# Shaping a nanobody against a bacterial four helix bundle protein

The starting design was a 121-residue nanobody (VHH) with no well-defined placement on its target, a bacterial four helix bundle protein. All structures and effects described here came from computational assessment of the interface, with nothing measured experimentally.

Target sequence: MAKIERFEDLQSWQKGRQLANQIHEFCERASFAKDFRLRSQVEDAAGSVMRNIAEGFDAGSNPEFIRFLKMSRRSASEVQSELYLALDRKYINEKELHLAYSQPNSLRSCLVM

Starting nanobody: EVQLLESGGGLVQPGGSLRLSCAASGFIDIFSILSWVRQAPGKGPEWVSGIIVIGGRIYYADSVKGRFTISRDNSKNTLYLQMNSLRAEDTAVYYCAKYEIEPDDIVLDYRGQGTLVTVSS

The two are predicted to dock like this:
Amino acid sequence: MAKIERFEDLQSWQKGRQLANQIHEFCERASFAKDFRLRSQVEDAAGSVMRNIAEGFDAGSNPEFIRFLKMSRRSASEVQSELYLALDRKYINEKELHLAYSQPNSLRSCLVM
Amino acid sequence: EVQLLESGGGLVQPGGSLRLSCAASGFIDIFSILSWVRQAPGKGPEWVSGIIVIGGRIYYADSVKGRFTISRDNSKNTLYLQMNSLRAEDTAVYYCAKYEIEPDDIVLDYRGQGTLVTVSS
Repeated sequence: MAKIERFEDLQSWQKGRQLANQIHEFCERASFAKDFRLRSQVEDAAGSVMRNIAEGFDAGSNPEFIRFLKMSRRSASEVQSELYLALDRKYINEKELHLAYSQPNSLRSCLVM
Repeated sequence: EVQLLESGGGLVQPGGSLRLSCAASGFIDIFSILSWVRQAPGKGPEWVSGIIVIGGRIYYADSVKGRFTISRDNSKNTLYLQMNSLRAEDTAVYYCAKYEIEPDDIVLDYRGQGTLVTVSS
């Protein structure tokens, strides 16, 4: 019956986790690791995307769930903005930016008929 | 750009059933709410039902609870509305709509052209 029983079953949470791991890998690069402020900001924002989805999953009401989703959406925007700073500071290249930037978007629809 | 195309409307007697479909094309991100909205002649739009894409949580207006069922086929990117025990007051144009959850608001992104449902003896 229920295919989604735990927040770990959500594709959106799994995508958030993949994003957080990708951000951590970028931050471990020698050039990026020394930018302590940007590193802290982007890692916190990436973690917040997945944390807010997980907390919202168990919310007792739909308005509460939406409130957590608004916070997750805000954190996703922060990650995207901070990835542009990482690009400008040459810690990542455009291909890496594009791959990481697109990970928060877990759904695609295209009817090709 | 998202496009939404509704189908399945028609004429039905009170107590009858219809199933509406909404074929979505384009990109639907995880911060979307997919909804059915209806507008009866001469009246304002009324929100009927919706699915929050993250987690699949479902809402219904009180006027349709127990009679209507919203569902989504993620593999076909199609939204459905099963309407049972139809009443004359359910007569309306039914629209498929996509809302976006933004940090400060829930914003209508796109609404389809609608499909007419008429419930009449």

Numbering is sequential along each chain and follows no antibody scheme. Every swap was made in the nanobody, on the parent sequence, meaning the best design up to that point.

## The middle of CDR1

F31P, in CDR1, was predicted to diminish binding and was dropped. Proline removes an aromatic ring and restricts the backbone, but neither version docked convincingly, so contacts could not explain the loss.

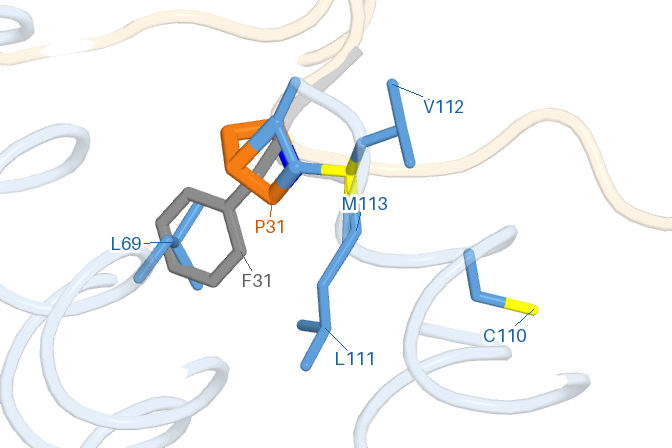
F31P near target L69, C110 and M113, with the old binder laid onto the new pose, the old side chain gray, the new one orange and target residues blue. The close-ups each come from a single predicted structure, whose polar contacts are dashed; the text follows the consensus of the predictions, so the two can differ.

With I30F, one position earlier, predicted affinity increased sharply. The nanobody now took up a defined position, with F30 against target Q11, S12, K15, S106 and L107. The larger, flat ring probably anchored the loop by bridging these two distant stretches of the target chain. This design became the parent sequence.

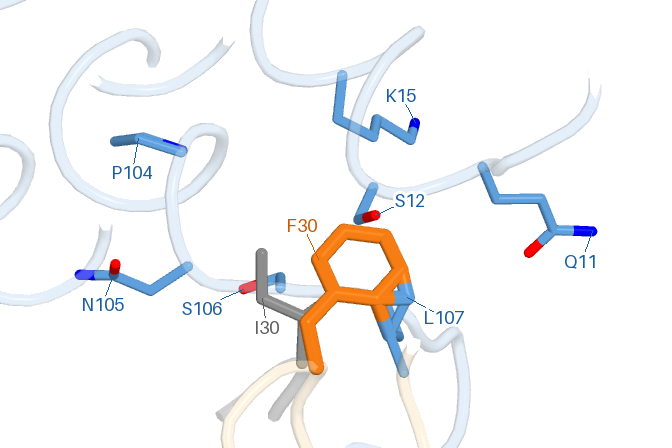
I30F among target Q11, S12, K15, S106 and L107.

## Nonpolar contacts across the three loops

Computed binding went down with I54V in CDR2, so isoleucine stayed. Both side chains lay against target S12, F65 and L69. The partners alone did not explain the loss, though valine, one carbon smaller, may have filled this largely nonpolar patch less well.

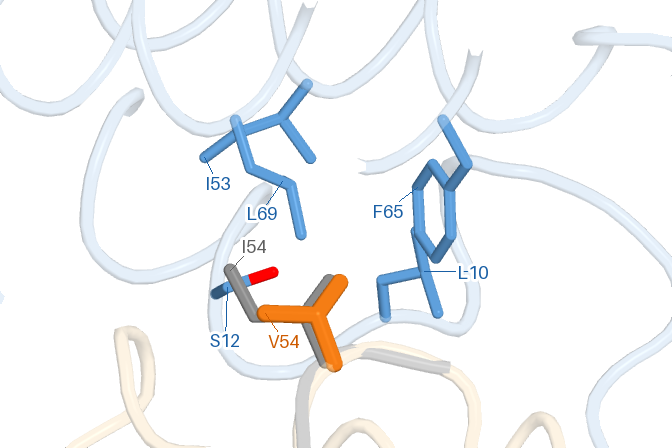
I54V beside target S12, F65 and L69.

The design combining F30M in CDR1 with I101V in CDR3 underperformed badly in silico and was discarded. In the parent sequence, F30 had covered the patch around target S12 while I101 rested on target L69 and K70. The new design had no reliable placement. Losing the ring, shortening the CDR3 side chain, or both could have been responsible.

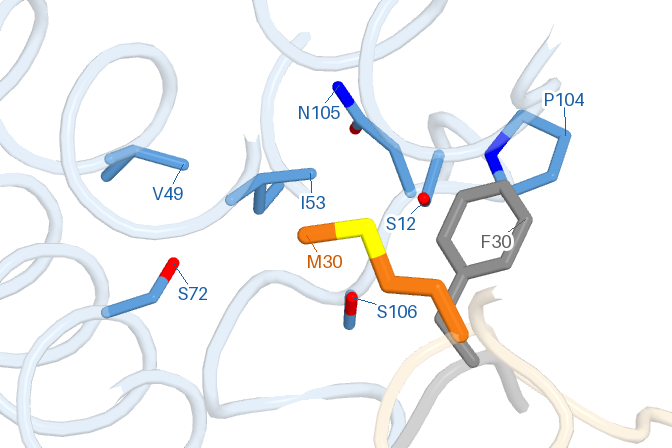
F30M with target S12, V49, I53 and S106.

I58T, in CDR2, left predicted affinity essentially unchanged and was not kept. Either residue only grazed target N62, so a more polar side chain apparently mattered little in this arrangement.

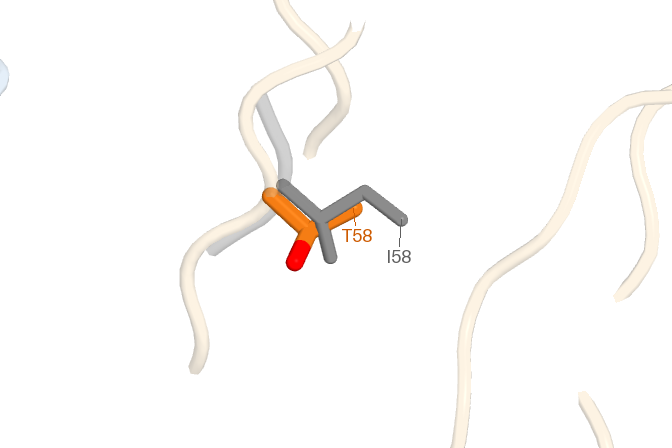
I58T, with no target residue close enough to draw.

Pairing F31L in CDR1 with P103E in CDR3 brought a large predicted loss, and neither swap was retained. F31 had leaned on target S72 and R73, and P103 on target R73 and R74, but the variant lacked a clear binding mode. Glutamate might seem a natural partner for two arginines, yet any attraction did not make up for the combined changes, which removed both an aromatic face and proline's backbone constraint.

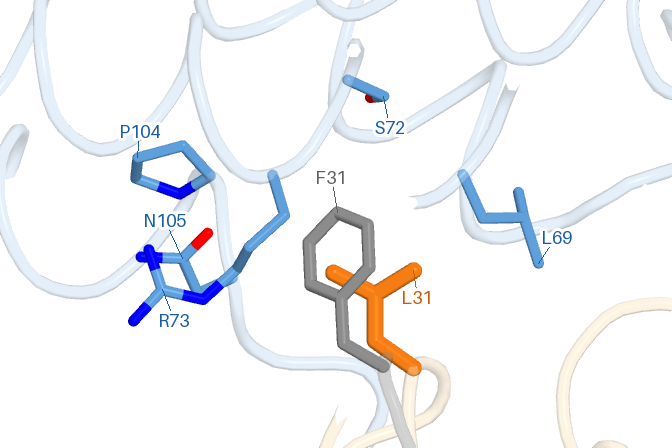
F31L near target L69, S72 and R73, with the variant laid onto the earlier design's pose.

I101E alone, in CDR3, decreased predicted affinity steeply and was rejected. Isoleucine's contact with target L69 and K70 gave way to an uncertain placement. This spot probably called for nonpolar contact with the leucine and the lysine's hydrocarbon stem more than for an opposite charge.

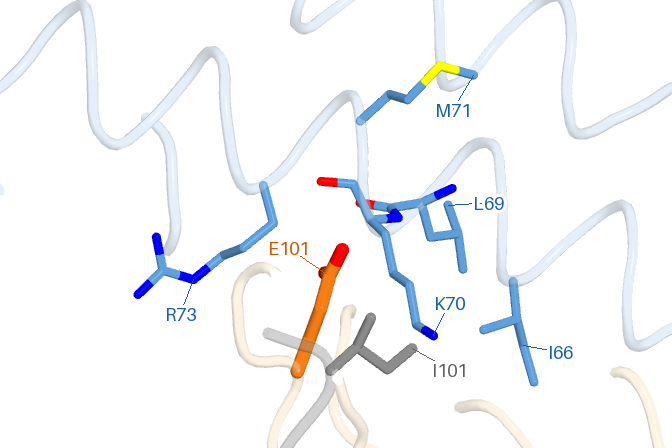
I101E near target I66, L69 and K70, with the variant laid onto the earlier design's pose.

Computed binding held about level with F27G in CDR1 plus E102L in CDR3, leaving the parent sequence in place. Glycine gave up F27's contacts with target R108 and C110, while residue 102 skimmed target K70 and R73 in either form. The nanobody shifted, and its I52 lost contact with target N62. These contacts seemed dispensable, unless the two swaps offset each other.

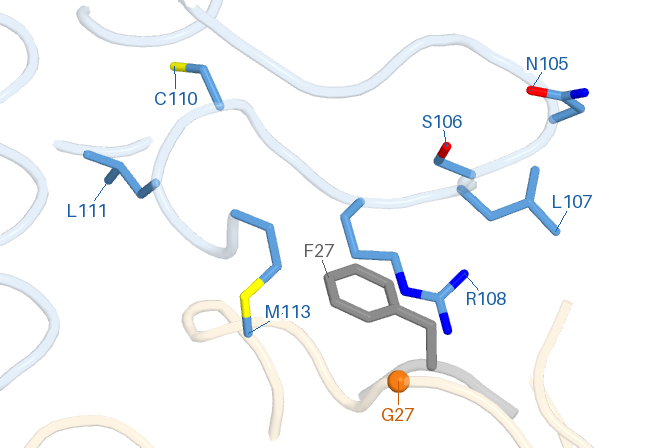
F27G beside target L107, R108 and C110.

F30I in CDR1, together with V107I in CDR3, was predicted to diminish binding greatly and was set aside. The ring's contacts around target S12 and S106 disappeared along with the defined docking. Nanobody V107 had made no consistent contact. Since I30 also accounted for the starting design's poor showing, the reversion was the likelier cause.

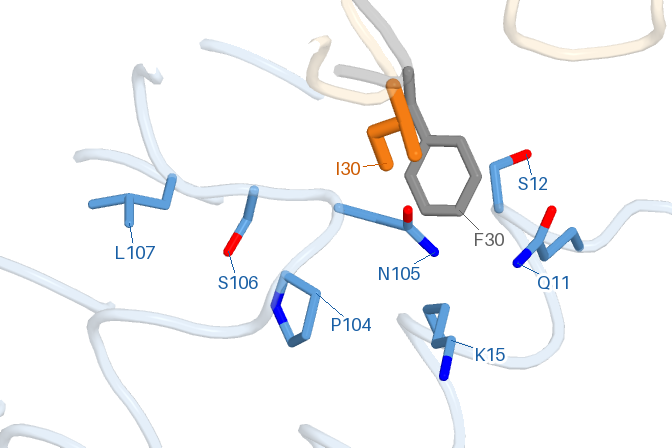
F30I among target Q11, S12, K15, S106 and L107.

A large predicted loss followed I54Q in CDR2, and the swap was dropped. Isoleucine had nestled against target S12, F65 and L69, whereas the glutamine design found no convincing position. A polar amide was probably a poor match for the phenylalanine and leucine surfaces.

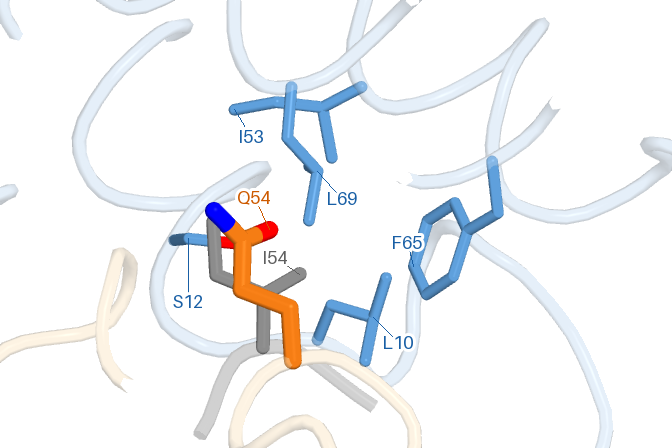
I54Q with target S12, I53, F65 and L69.

## The CDR1 and CDR2 edges

D29N, in CDR1, made no appreciable difference to computed binding and was not adopted. Aspartate had brushed target N105 and L107, and asparagine brushed target S109 instead. With such light contact, the negative charge appeared unimportant.

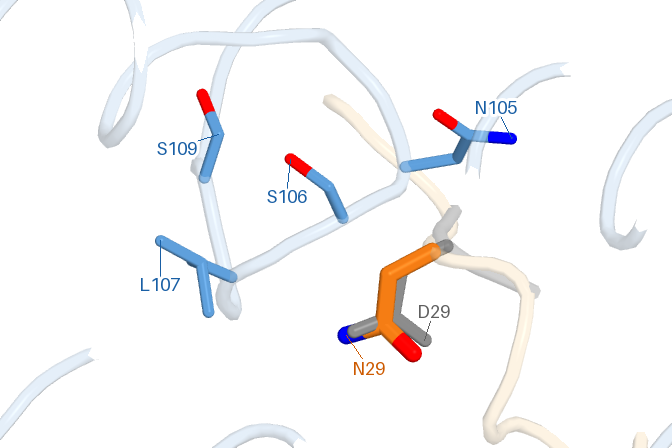
D29N near target N105, L107 and S109.

The CDR2 swap Y59L outperformed the parent sequence in silico and was carried forward. Tyrosine had hardly reached target N62, while leucine settled against it as the nanobody shifted. Nanobody I52 and R57 stopped packing against that asparagine, and R57 hydrogen-bonded to it instead. The smaller side chain may have allowed a better fit around target N62.

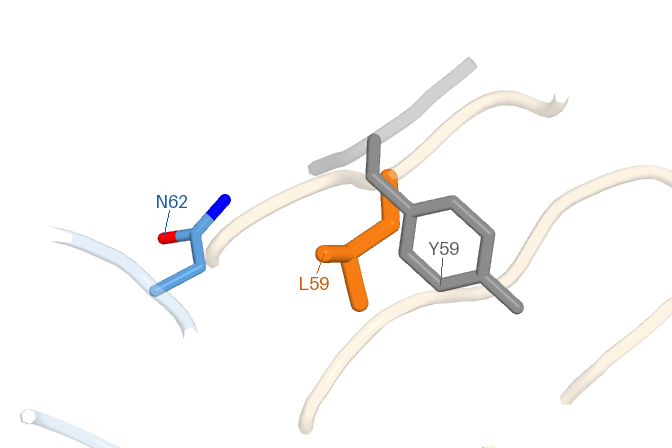
Y59L next to target N62.

Predicted affinity stayed about the same with F27L in CDR1, so phenylalanine remained. In the shifted parent sequence, F27 had no lasting contact. Leucine reached target S109, but the hydrogen bond from nanobody R57 to target N62 was lost, perhaps cancelling any benefit.

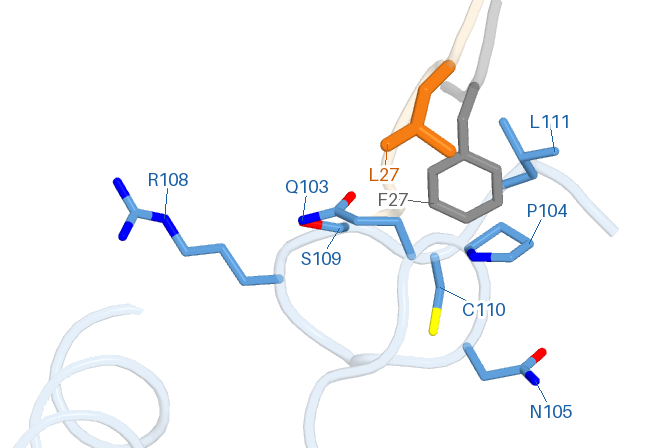
F27L near target R108, S109 and C110.

## Along the target helix from N62 to R74

Computed binding went up when F31Y in CDR1 was combined with I58T in CDR2, and this design became the parent sequence. Tyrosine preserved the ring's contact with target S72 and R73 while adding hydrogen bonds to the side chain and backbone of S72. The nanobody shifted again, and the backbone of T58 hydrogen-bonded to target N62, which I58 had only grazed. The earlier neutral result for I58T pointed toward the tyrosine hydroxyl, but it came from a different parent sequence, so neither swap could take sole credit.

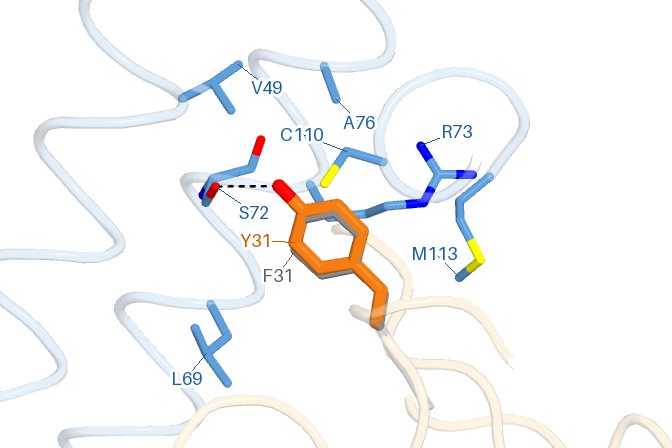
F31Y with target L69, S72, R73 and A76.

Two CDR2 swaps, I52L and T58D, together decreased predicted affinity and were not kept. L52 retained isoleucine's contacts with target F65 and I66 and added L69, while D58 lost the backbone hydrogen bond to target N62. Nanobody F27, Y31 and R57 gained packing against target R108, N105 and N62, respectively. However, R57 lost a hydrogen bond to the backbone of target A59, and nanobody I106 came away from target I66. The lost interactions may have outweighed the new ones, though the swaps could not be judged separately.

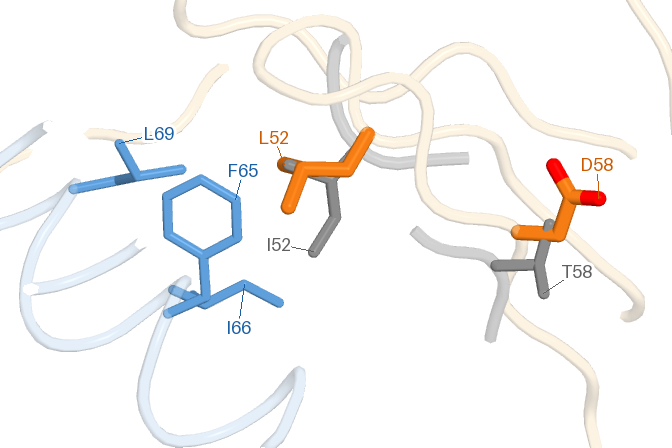
I52L and T58D, with target F65, I66 and L69.

I54L, also in CDR2, underperformed in silico, and isoleucine was retained. Leucine kept the contacts with target S12, I53, F65 and L69 and added target L10, while nanobody F27 picked up target Q103. These additions did not explain the loss. Taken with valine and glutamine, the result suggested that the site preferred isoleucine's particular combination of size, branching and nonpolar character.

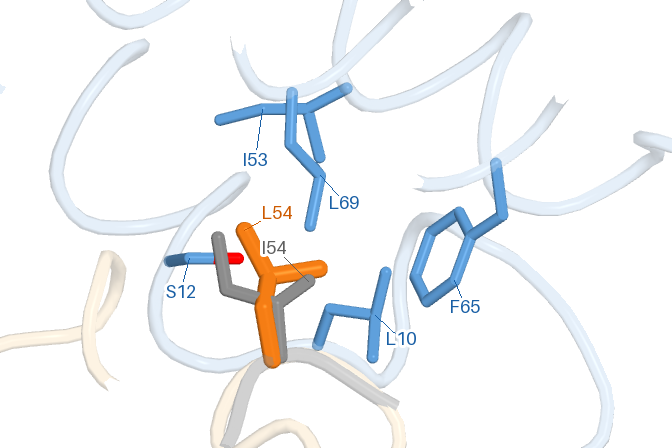
I54L among target L10, S12, I53, F65 and L69.

## The interface as a whole

The best design carried I30F, F31Y, I58T and Y59L. It showed a large predicted gain over the start, although its modelled interface was only moderately certain.

Final nanobody: EVQLLESGGGLVQPGGSLRLSCAASGFIDFYSILSWVRQAPGKGPEWVSGIIVIGGRTLYADSVKGRFTISRDNSKNTLYLQMNSLRAEDTAVYYCAKYEIEPDDIVLDYRGQGTLVTVSS

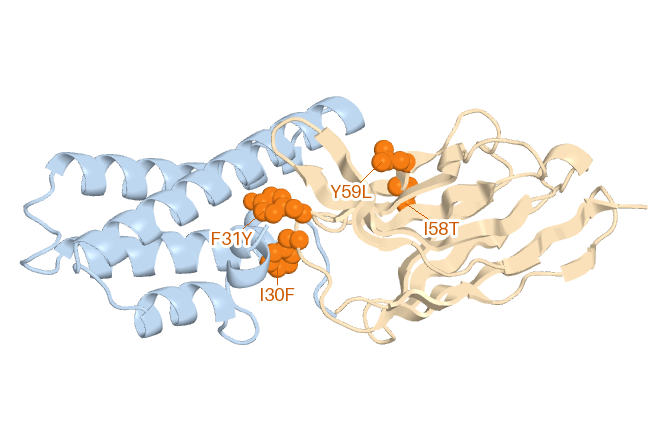
The whole final complex, with the target pale blue, the binder pale orange and side chains that differ from the start as orange spheres.

The predictions favored an aromatic ring at nanobody position 30 against target Q11, S12 and K15, isoleucine at 54 against the patch around target F65 and L69, and a nonpolar residue such as isoleucine at 101 against target L69 and K70. They preferred leucine to tyrosine at 59, and favored Y31 and T58 as a pair, hydrogen-bonded to target S72 and N62. In the final model, nanobody R57 also bonded to the backbone of target G56, F57, A59 and S61, and nanobody D104 formed a salt bridge with target R74, though neither position was varied.

Nanobody positions 27, 29 and 102 tolerated the swaps tried. The predictions argued against isoleucine at 30, proline at 31, glutamate at 101, and valine, leucine or glutamine at 54, as well as the pairs F30M with I101V, F31L with P103E, and I52L with T58D. Overall, they favored well-fitted nonpolar side chains supported by hydrogen bonds over simply adding contacts or placing acids near the target's basic residues.